# Binding a Pasteurellaceae chaperone with a small helical protein

This site on a molecular chaperone from Pasteurellaceae posed a problem of mixed chemistry. Its helices displayed leucines and tryptophans among arginines, asparagines and acidic side chains, so a binder had to cover greasy surface without leaving polar groups buried and unpaired. All structures and binding outcomes here were computed, and none was measured.

Target sequence: MSSPTQPNNFSLISRLFGNLFYRSPQDPILANVFDWLVQQGLTSLWGAEMDKIHKQALSSLQMPLDLTVLAQEYYKLFGTAESEAKINPRLSNYGIDVAKFIAFRQSLGLPELENADHFALLLLTASWIEDNRDSTQAQKELFEQFLLPCAGQFLSQVETKASLPFYRSLALLCKDILMEMSDELEESEA

Starting minibinder, 66 residues: MTPEEEERLRRLLRKMIRKHAEQIKKAGFTEEFLTSLYLEYFRALGIPADEEVVYRFVKEFLKEIE

In silico complex, binder last:
């Protein structure tokens, strides 16, 4: 159980995971994120007691990697302009009404995007709500209407189809933070 | 970036860094890590953000929470 004075770790972790799903590991924008991971930074941030499986997943996520090799895994899983993805990251693939998501984003004060049809944007939007809207209702709407209807399917595919531990562990830990927040949202409304 | 965009970015970064000051200290977030984290975050959300500007504000606000 978190300390009553502990800040909301969900925002920082969902932002990190959203960035890791949205960009290839070879994108220079992520270089410092991988340096931080290798220094075990996420273990210090992860505020809950962990069972053995989650401790192993954190360890796997923070192991030194060849980013060129990891990027090849990313491209196999999520595709490139030139090759088909094994896992479709688009919300529309999971039956999500993207026009409703766009309208929802606008209600949060987020600017228009050329393309908002991506799972990672749900994680980043969840982080935005926690930091900039402070609204349980907005977070509950995001989870119920957009995030939970597709997260299990998307993340389970990542976990089963990844050949390297990195994305498998990312998916497992992402499921965990989404389950924890979903439980918190239900308790605040009960 | 326009001055208006830069001021908005400054306000957002200050608010978020101050809100998470304890986690930032606990997890040993560096200027470089936070710059990468926030730069990609803002760009993915469609919020204009130059790397030099994000770095400058991250550096400033990390000092404020020391």
């Amino acid at each position: 159980m978190s300390s009553p004075t502990q800040p909301n770790n969900f925002s920082l972790i969902s932002r990190l995971f959203g960035n890791l799903f949205y960009r290839s590991p070879q994108d220079p924008i992520l270089a410092n994120v991988f340096d931080w991971l290798v220094q075990q930074g996420l273990t210090s941030l992860w505020g809950a007691e962990m069972d053995k499986i989650h401790k192993q997943a954190l360890s796997s996520l923070q192991m030194p990697l060849d980013l060129t090799v990891l990027a090849q895994e990313y491209y196999k899983l999520f595709g490139t302009a030139e090759s088909e993805a094994k896992i479709n990251p688009r919300l529309s693939n999971y039956g999500i009404d993207v026009a409703k998501f766009i309208a929802f984003r606008q209600s949060l004060g987020l600017p228009e995007l050329e393309n908002a049809d991506h799972f990672a944007l749900l994680l980043l939007t969840a982080s935005w709500i926690e930091d900039n809207r402070d609204s349980t209702q907005a977070q509950k709407e995001l989870f119920e209407q957009f995030l939970l209807p597709c997260a299990g399917q998307f993340l389970s595919q990542v976990e089963t189809k990844a050949s390297l531990p990195f994305y498998r562990s990312l998916a497992l830990l992402c499921k965990d933070i989404l389950m924890e927040m979903s439980d918190e949202l239900e308790e605040s409304e009960a | 970036m326009t001055p208006e965009e830069e001021e908005r970015l400054r306000r957002l970064l200050r608010k978020m860094i101050r809100k998470h000051a304890e986690q930032i200290k606990k997890a040993g977030f560096t200027e470089e890590f936070l710059t990468s984290l926030y730069l990609e975050y803002f760009r993915a959300l469609g919020i204009p953000a130059d790397e030099e500007v994000v770095y400058r504000f991250v550096k400033e606000f990390l000092k404020e929470i020391e």

The binder met the target through its first two helices and the loop after each. Every variant was made from the best design so far, called the parent, and compared with it.

## 1. E22L/F29H

Binder Glu22, in helix 1, had no steady partner, while Phe29, in the following loop, lay against target Leu12, Trp36 and Leu45. Together the swaps were predicted to destabilize the complex severely, and no reliable pose emerged. A smaller, polar imidazole probably suited that hydrophobic patch poorly, although E22L may have contributed.

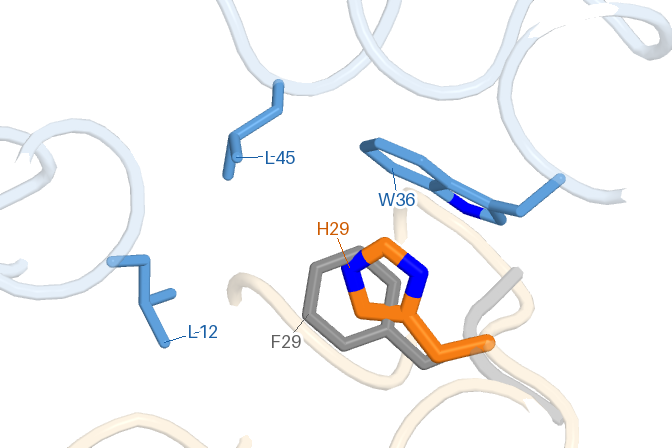
F29H laid onto the parent's pose, with the old side chain in gray, the new one in orange, and target Leu12, Trp36 and Leu45 in blue. These views use one predicted model apiece and draw its polar contacts as dashes; a bond that most other predictions lack is treated as absent in the text.

## 2. G46L

In the loop after helix 2, binder Gly46 only grazed target Pro111 and Leu113. With leucine there, the design was predicted to bind about as well as the parent, which was retained. The new side chain rested on both residues, and binder Lys19 gained a hydrogen bond to target Asn8, but the backbone of binder Leu45 lost its bond to target Arg105. Gains and losses may have cancelled.

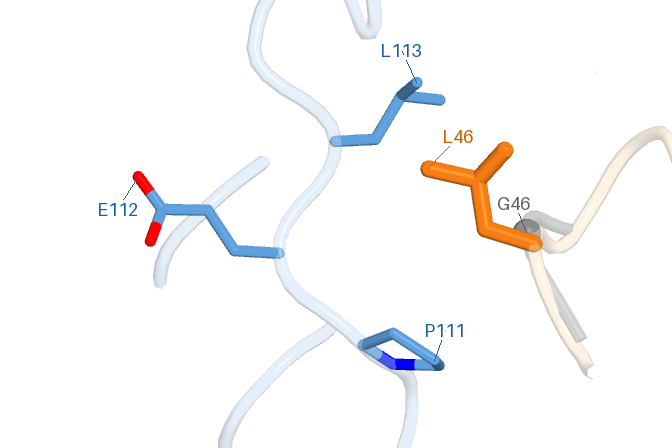
G46L beside target Pro111, Glu112 and Leu113.

## 3. F29I/L39E

These swaps replaced binder Phe29, on the patch around target Trp36, and binder Leu39, which covered target Ile29. The variant was expected to be a far weaker binder and could not be placed with confidence. Isoleucine lacks the ring's reach and flat face, and glutamate would bring charge up to a hydrocarbon side chain. Either could account for the loss.

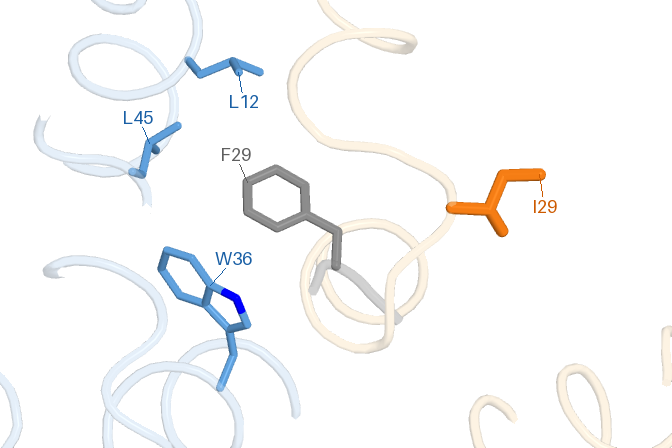
F29I superimposed on the parent's pose, with target Leu12, Trp36 and Leu45.

## 4. L37H

From helix 2, binder Leu37 leaned on target Arg15, and its backbone hydrogen-bonded to target Asn19. Histidine was expected to hurt binding. The binder adopted a different pose, with its His37 against target Met63. The original seating may have depended on a nonpolar side chain lying along the arginine.

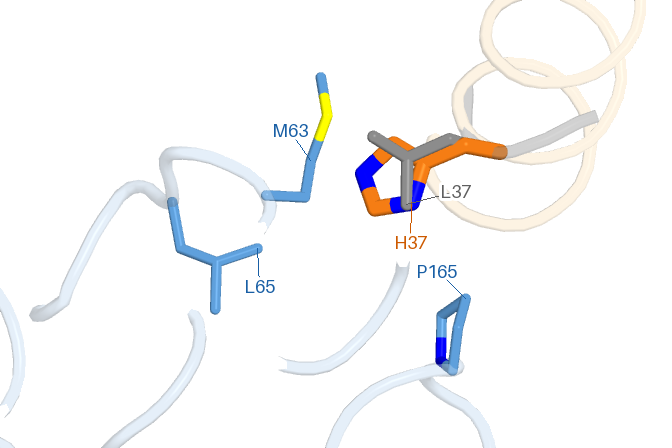
L37H with the parent laid onto the variant's pose, near target Met63, Leu65 and Pro165.

## 5. Y41V

Binder Tyr41, also in helix 2, nestled among target Arg15, Leu124, Ser127 and Trp128 and hydrogen-bonded to the backbone of that tryptophan. The valine variant was predicted to bind far worse, with no trustworthy pose to inspect. Valine was probably too short to span those residues, and its branching is also unfavorable in a helix.

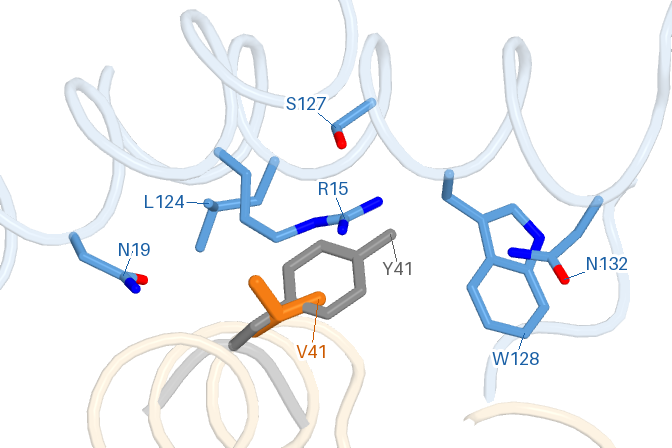
Y41V laid onto the parent's pose among target Arg15, Leu124, Ser127 and Trp128.

## 6. K26L/Y41R

Binder Lys26 only brushed target Ser44, whereas binder Tyr41 filled the space between target Arg15 and Trp128. A large destabilization of the complex was predicted for this pair of swaps, and the pose was uncertain. Arginine has ample length, but it would put a positive charge beside target Arg15. That seemed the likelier cause, though K26L was not tested alone.

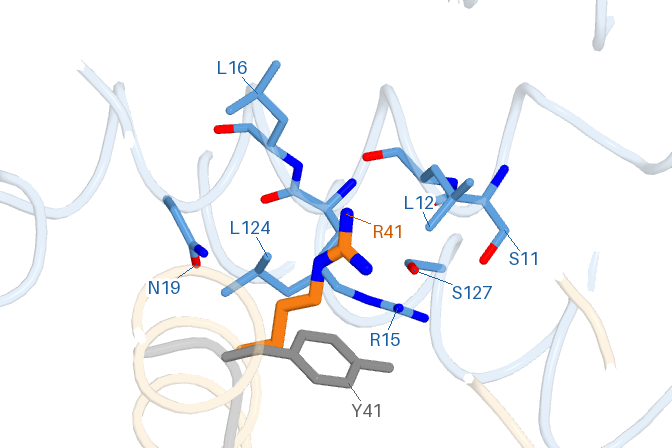
Y41R placed on the parent's pose, near target Leu12, Arg15, Asn19 and Leu124.

## 7. Y41F/I47V

One swap removed the hydroxyl of binder Tyr41, the residue bonded to the backbone of target Trp128. The other shortened binder Ile47, a loop residue touching target Pro111 and Trp128. The pair was predicted to stabilize the complex, and this variant became the parent.

Binder Phe41 and Val47 kept their predecessors' packing partners. The tyrosine's hydrogen bond disappeared, as did one from binder Lys15 to the backbone of target Asp131, so the contacts did not explain the gain. Phenylalanine may have been cheaper to bury, or valine may have fitted the loop more easily, but neither swap was isolated.

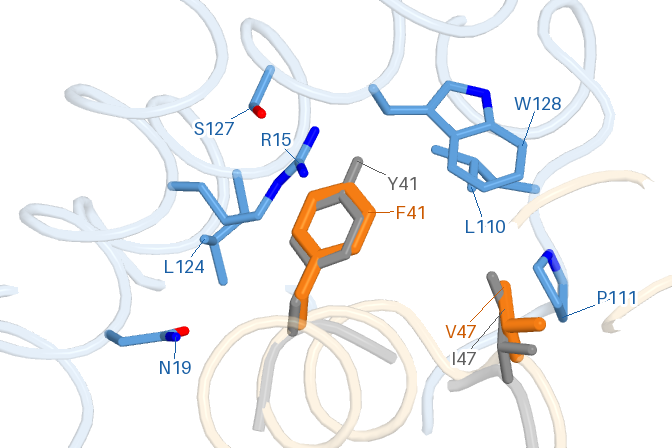
Y41F/I47V with target Arg15, Pro111, Leu124, Ser127 and Trp128.

## 8. F29Y

This swap added a hydroxyl to binder Phe29, the ring contacting target Leu12, Trp36 and Leu45. It was expected to hurt binding badly. Tyrosine still reached target Trp36 and Leu45 but no longer met target Leu12. The patch apparently had little tolerance for a polar tip or extra length, which also made position 29 a plausible contributor in variants 1 and 3.

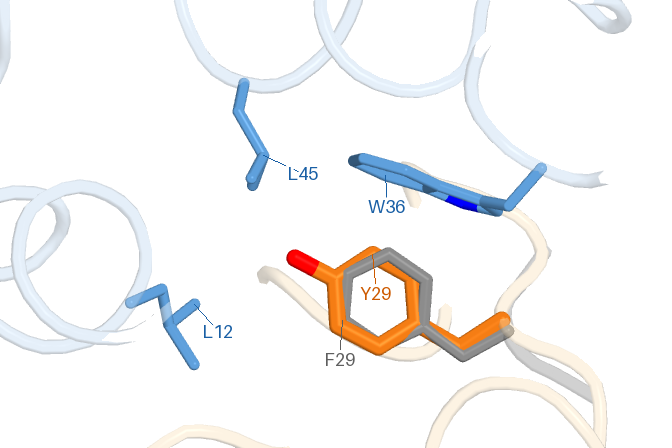
F29Y against target Leu12, Trp36 and Leu45.

## 9. F42V/L45Y

Binder Phe42 made only glancing contact with target Trp128. Binder Leu45, at the end of helix 2, sat among target Leu110, Leu124 and Trp128, its backbone bonded to target Arg105. Much worse binding was predicted for the double swap, which gave no dependable pose. Tyrosine may have crowded the leucine's niche, or losing the phenylalanine may have loosened the binder's own fold.

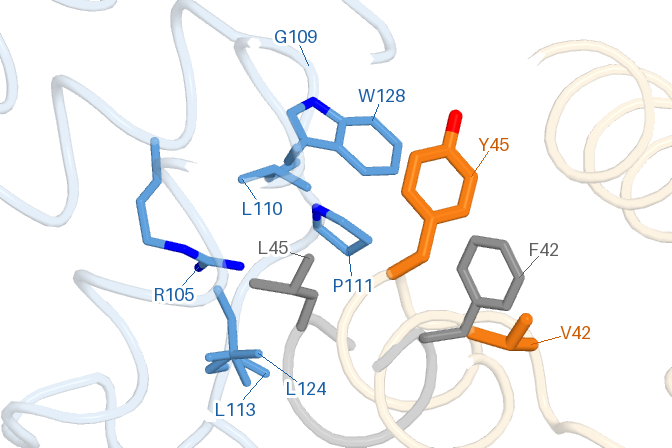
F42V/L45Y overlaid on the parent's pose, with target Arg105, Leu110, Leu124 and Trp128.

## 10. H20L/F41T

In helix 1, binder His20 touched target Asn8 and Leu12 and hydrogen-bonded to target Asp131, while binder Phe41 bridged target Arg15, Leu124, Ser127 and Trp128. Replacing both was predicted to destabilize the complex greatly.

Binder Leu20 touched only target Asn8. Binder Thr41 kept target Arg15 and bonded to target Asn19, but gave up the ring's other partners. Binder Ser36 traded a hydrogen bond to target Ile29 for packing, and binder Phe29 and Leu37 each lost a contact. Losing the ring probably mattered, as with Y41V, though the histidine's missing bond may have added to the cost.

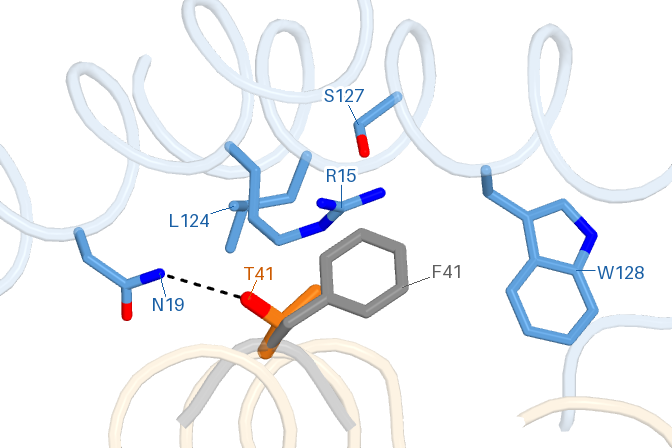
F41T among target Arg15, Asn19, Leu124, Ser127 and Trp128.

## 11. G46M

Methionine replaced binder Gly46, which lay at the edge of target Pro111 and Leu113. The result was expected to be a weaker binder. The new side chain engaged only target Leu113, whereas leucine had also covered the proline. Perhaps giving up a loop glycine carried a cost that leucine's packing repaid and methionine's did not, although the two had different parents.

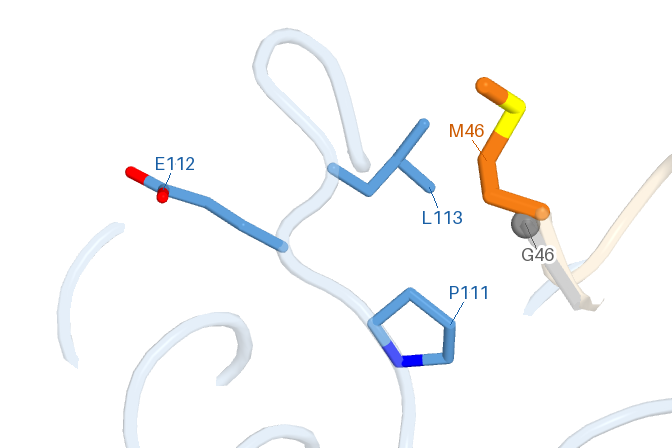
G46M beside target Pro111, Glu112 and Leu113.

## 12. Y38N

For all its bulk, binder Tyr38 in helix 2 scarcely met target Leu12 and Arg15. The asparagine variant was predicted to bind better and took over as parent, carrying Y41F/I47V with it. Binder Asn38 hydrogen-bonded to target Arg15, a natural pairing of an amide oxygen with a guanidinium group. That bond plausibly outweighed the packing lost elsewhere, by binder Met16 and His20 on target Asp131 and by binder Phe29 on target Leu45.

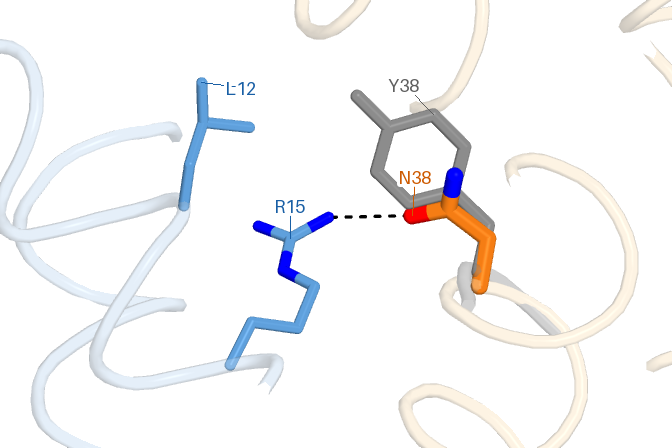
Y38N with target Leu12 and Arg15.

## 13. F41Y/A44G

Binder Phe41, between target Arg15 and Trp128, regained its hydroxyl, and binder Ala44 lost the methyl group that touched target Tyr22. Predicted binding was essentially unchanged, so the parent stayed. Binder Tyr41 now hydrogen-bonded to target Arg15 and kept its packing except on target Ser127, while the glycine only skimmed its surroundings. The new bond may have offset the lost methyl, and in this setting tyrosine appeared acceptable.

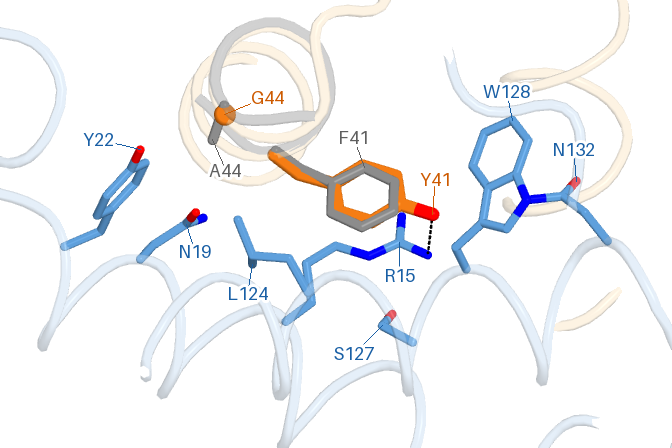
F41Y/A44G near target Arg15, Tyr22, Leu124, Ser127 and Trp128.

## 14. K15R/H20Q

In this parent, binder Lys15 again bonded to the backbone of target Asp131. Binder His20 bonded to the same aspartate and touched target Leu12. The swaps were expected neither to help nor to hurt appreciably, and they were not kept.

The binder's new Arg15 hardly reached target Asp131 and Asn132, but its Gln20 preserved both of the histidine's interactions. Helix 1 also gained contacts with target Asn8, and binder Met16 returned to target Asp131. Glutamine seemed a fair polar substitute, with the added contacts perhaps making up for the lysine's bond.

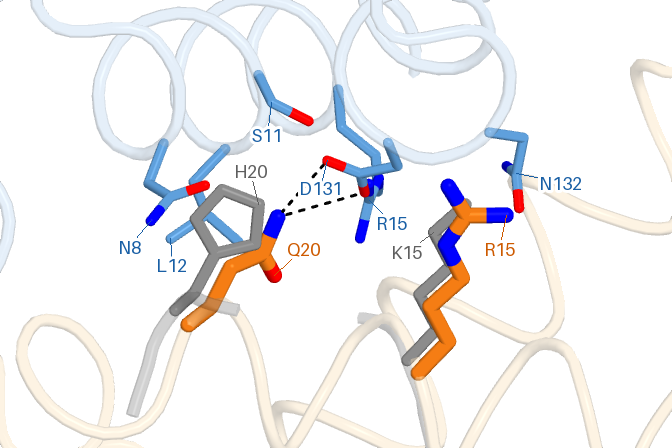
K15R/H20Q with target Asn8, Leu12, Asp131 and Asn132.

## 15. H20M/L45Y

Methionine replaced binder His20, the partner of target Leu12 and Asp131, and tyrosine replaced binder Leu45 among target Leu110, Leu124 and Trp128. This variant was expected to be a much weaker binder.

Binder Met20 lay against target Asn8 and Leu12 without bonding to the aspartate. Binder Tyr45 kept the leucine's packing partners and bonded to the backbone of target Leu124 and Thr125, but the link to target Arg105 was gone. Although helix 1 gained contacts with target Asn8, binder Arg8 and Lys19 lost their bonds to the backbone of target Gly109 and Glu130, respectively. The larger ring may have shifted the binder, but its effect could not be separated from that of H20M.

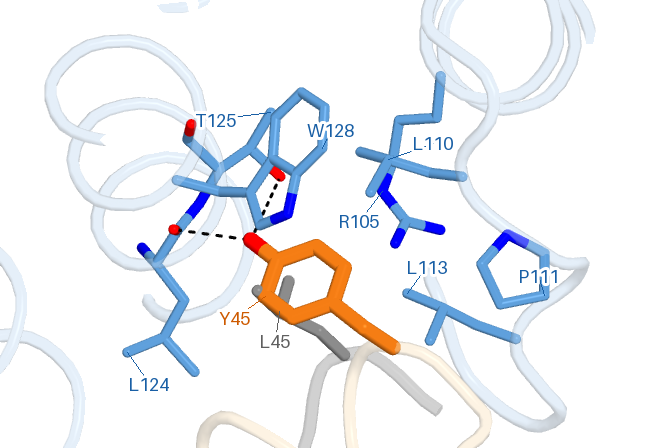
L45Y among target Arg105, Leu110, Leu124, Thr125 and Trp128.

## The best design and what this target wants

Variant 12, carrying Y38N/Y41F/I47V, was the best overall and was predicted to bind far better than the starting design, in a confidently modelled pose.

Final sequence: MTPEEEERLRRLLRKMIRKHAEQIKKAGFTEEFLTSLNLEFFRALGVPADEEVVYRFVKEFLKEIE

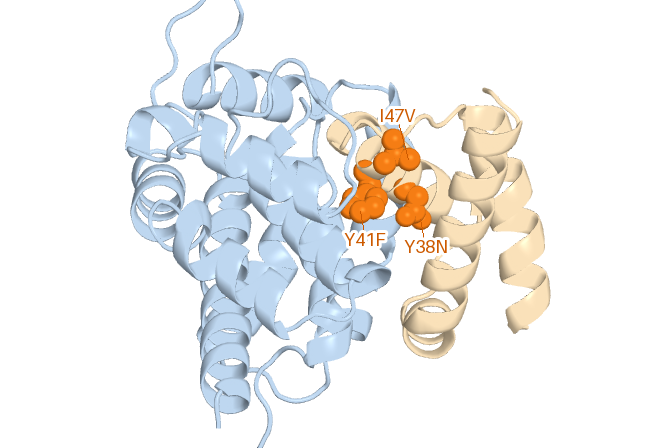
The whole final complex, with the target in pale blue, the binder in pale orange and the Y38N/Y41F/I47V side chains as orange spheres.

The predictions favored hydrophobic packing around two target tryptophans. At target Trp36, they favored phenylalanine at binder position 29, alongside binder Phe33. At target Trp128, they favored an aromatic ring at binder position 41, either phenylalanine or tyrosine, with leucine at 45 and a compact aliphatic residue at 47. The evidence for those last two positions came only from paired swaps.

Between the patches, target Arg15 was best served by binder Leu37 for packing and Asn38 for hydrogen bonding, while binder Glu40 held an untested salt bridge to target Arg23. Binder position 20 appeared to suit a polar residue able to bond to target Asp131, such as histidine or glutamine, again judging from paired swaps.

On the binder, the predictions argued against tyrosine at 29, histidine at 37 and a short side chain at 41, and less conclusively against other replacements at 29, arginine at 41 and tyrosine at 45. Adding bulk at binder Gly46 made new contacts but brought no predicted gain in binding.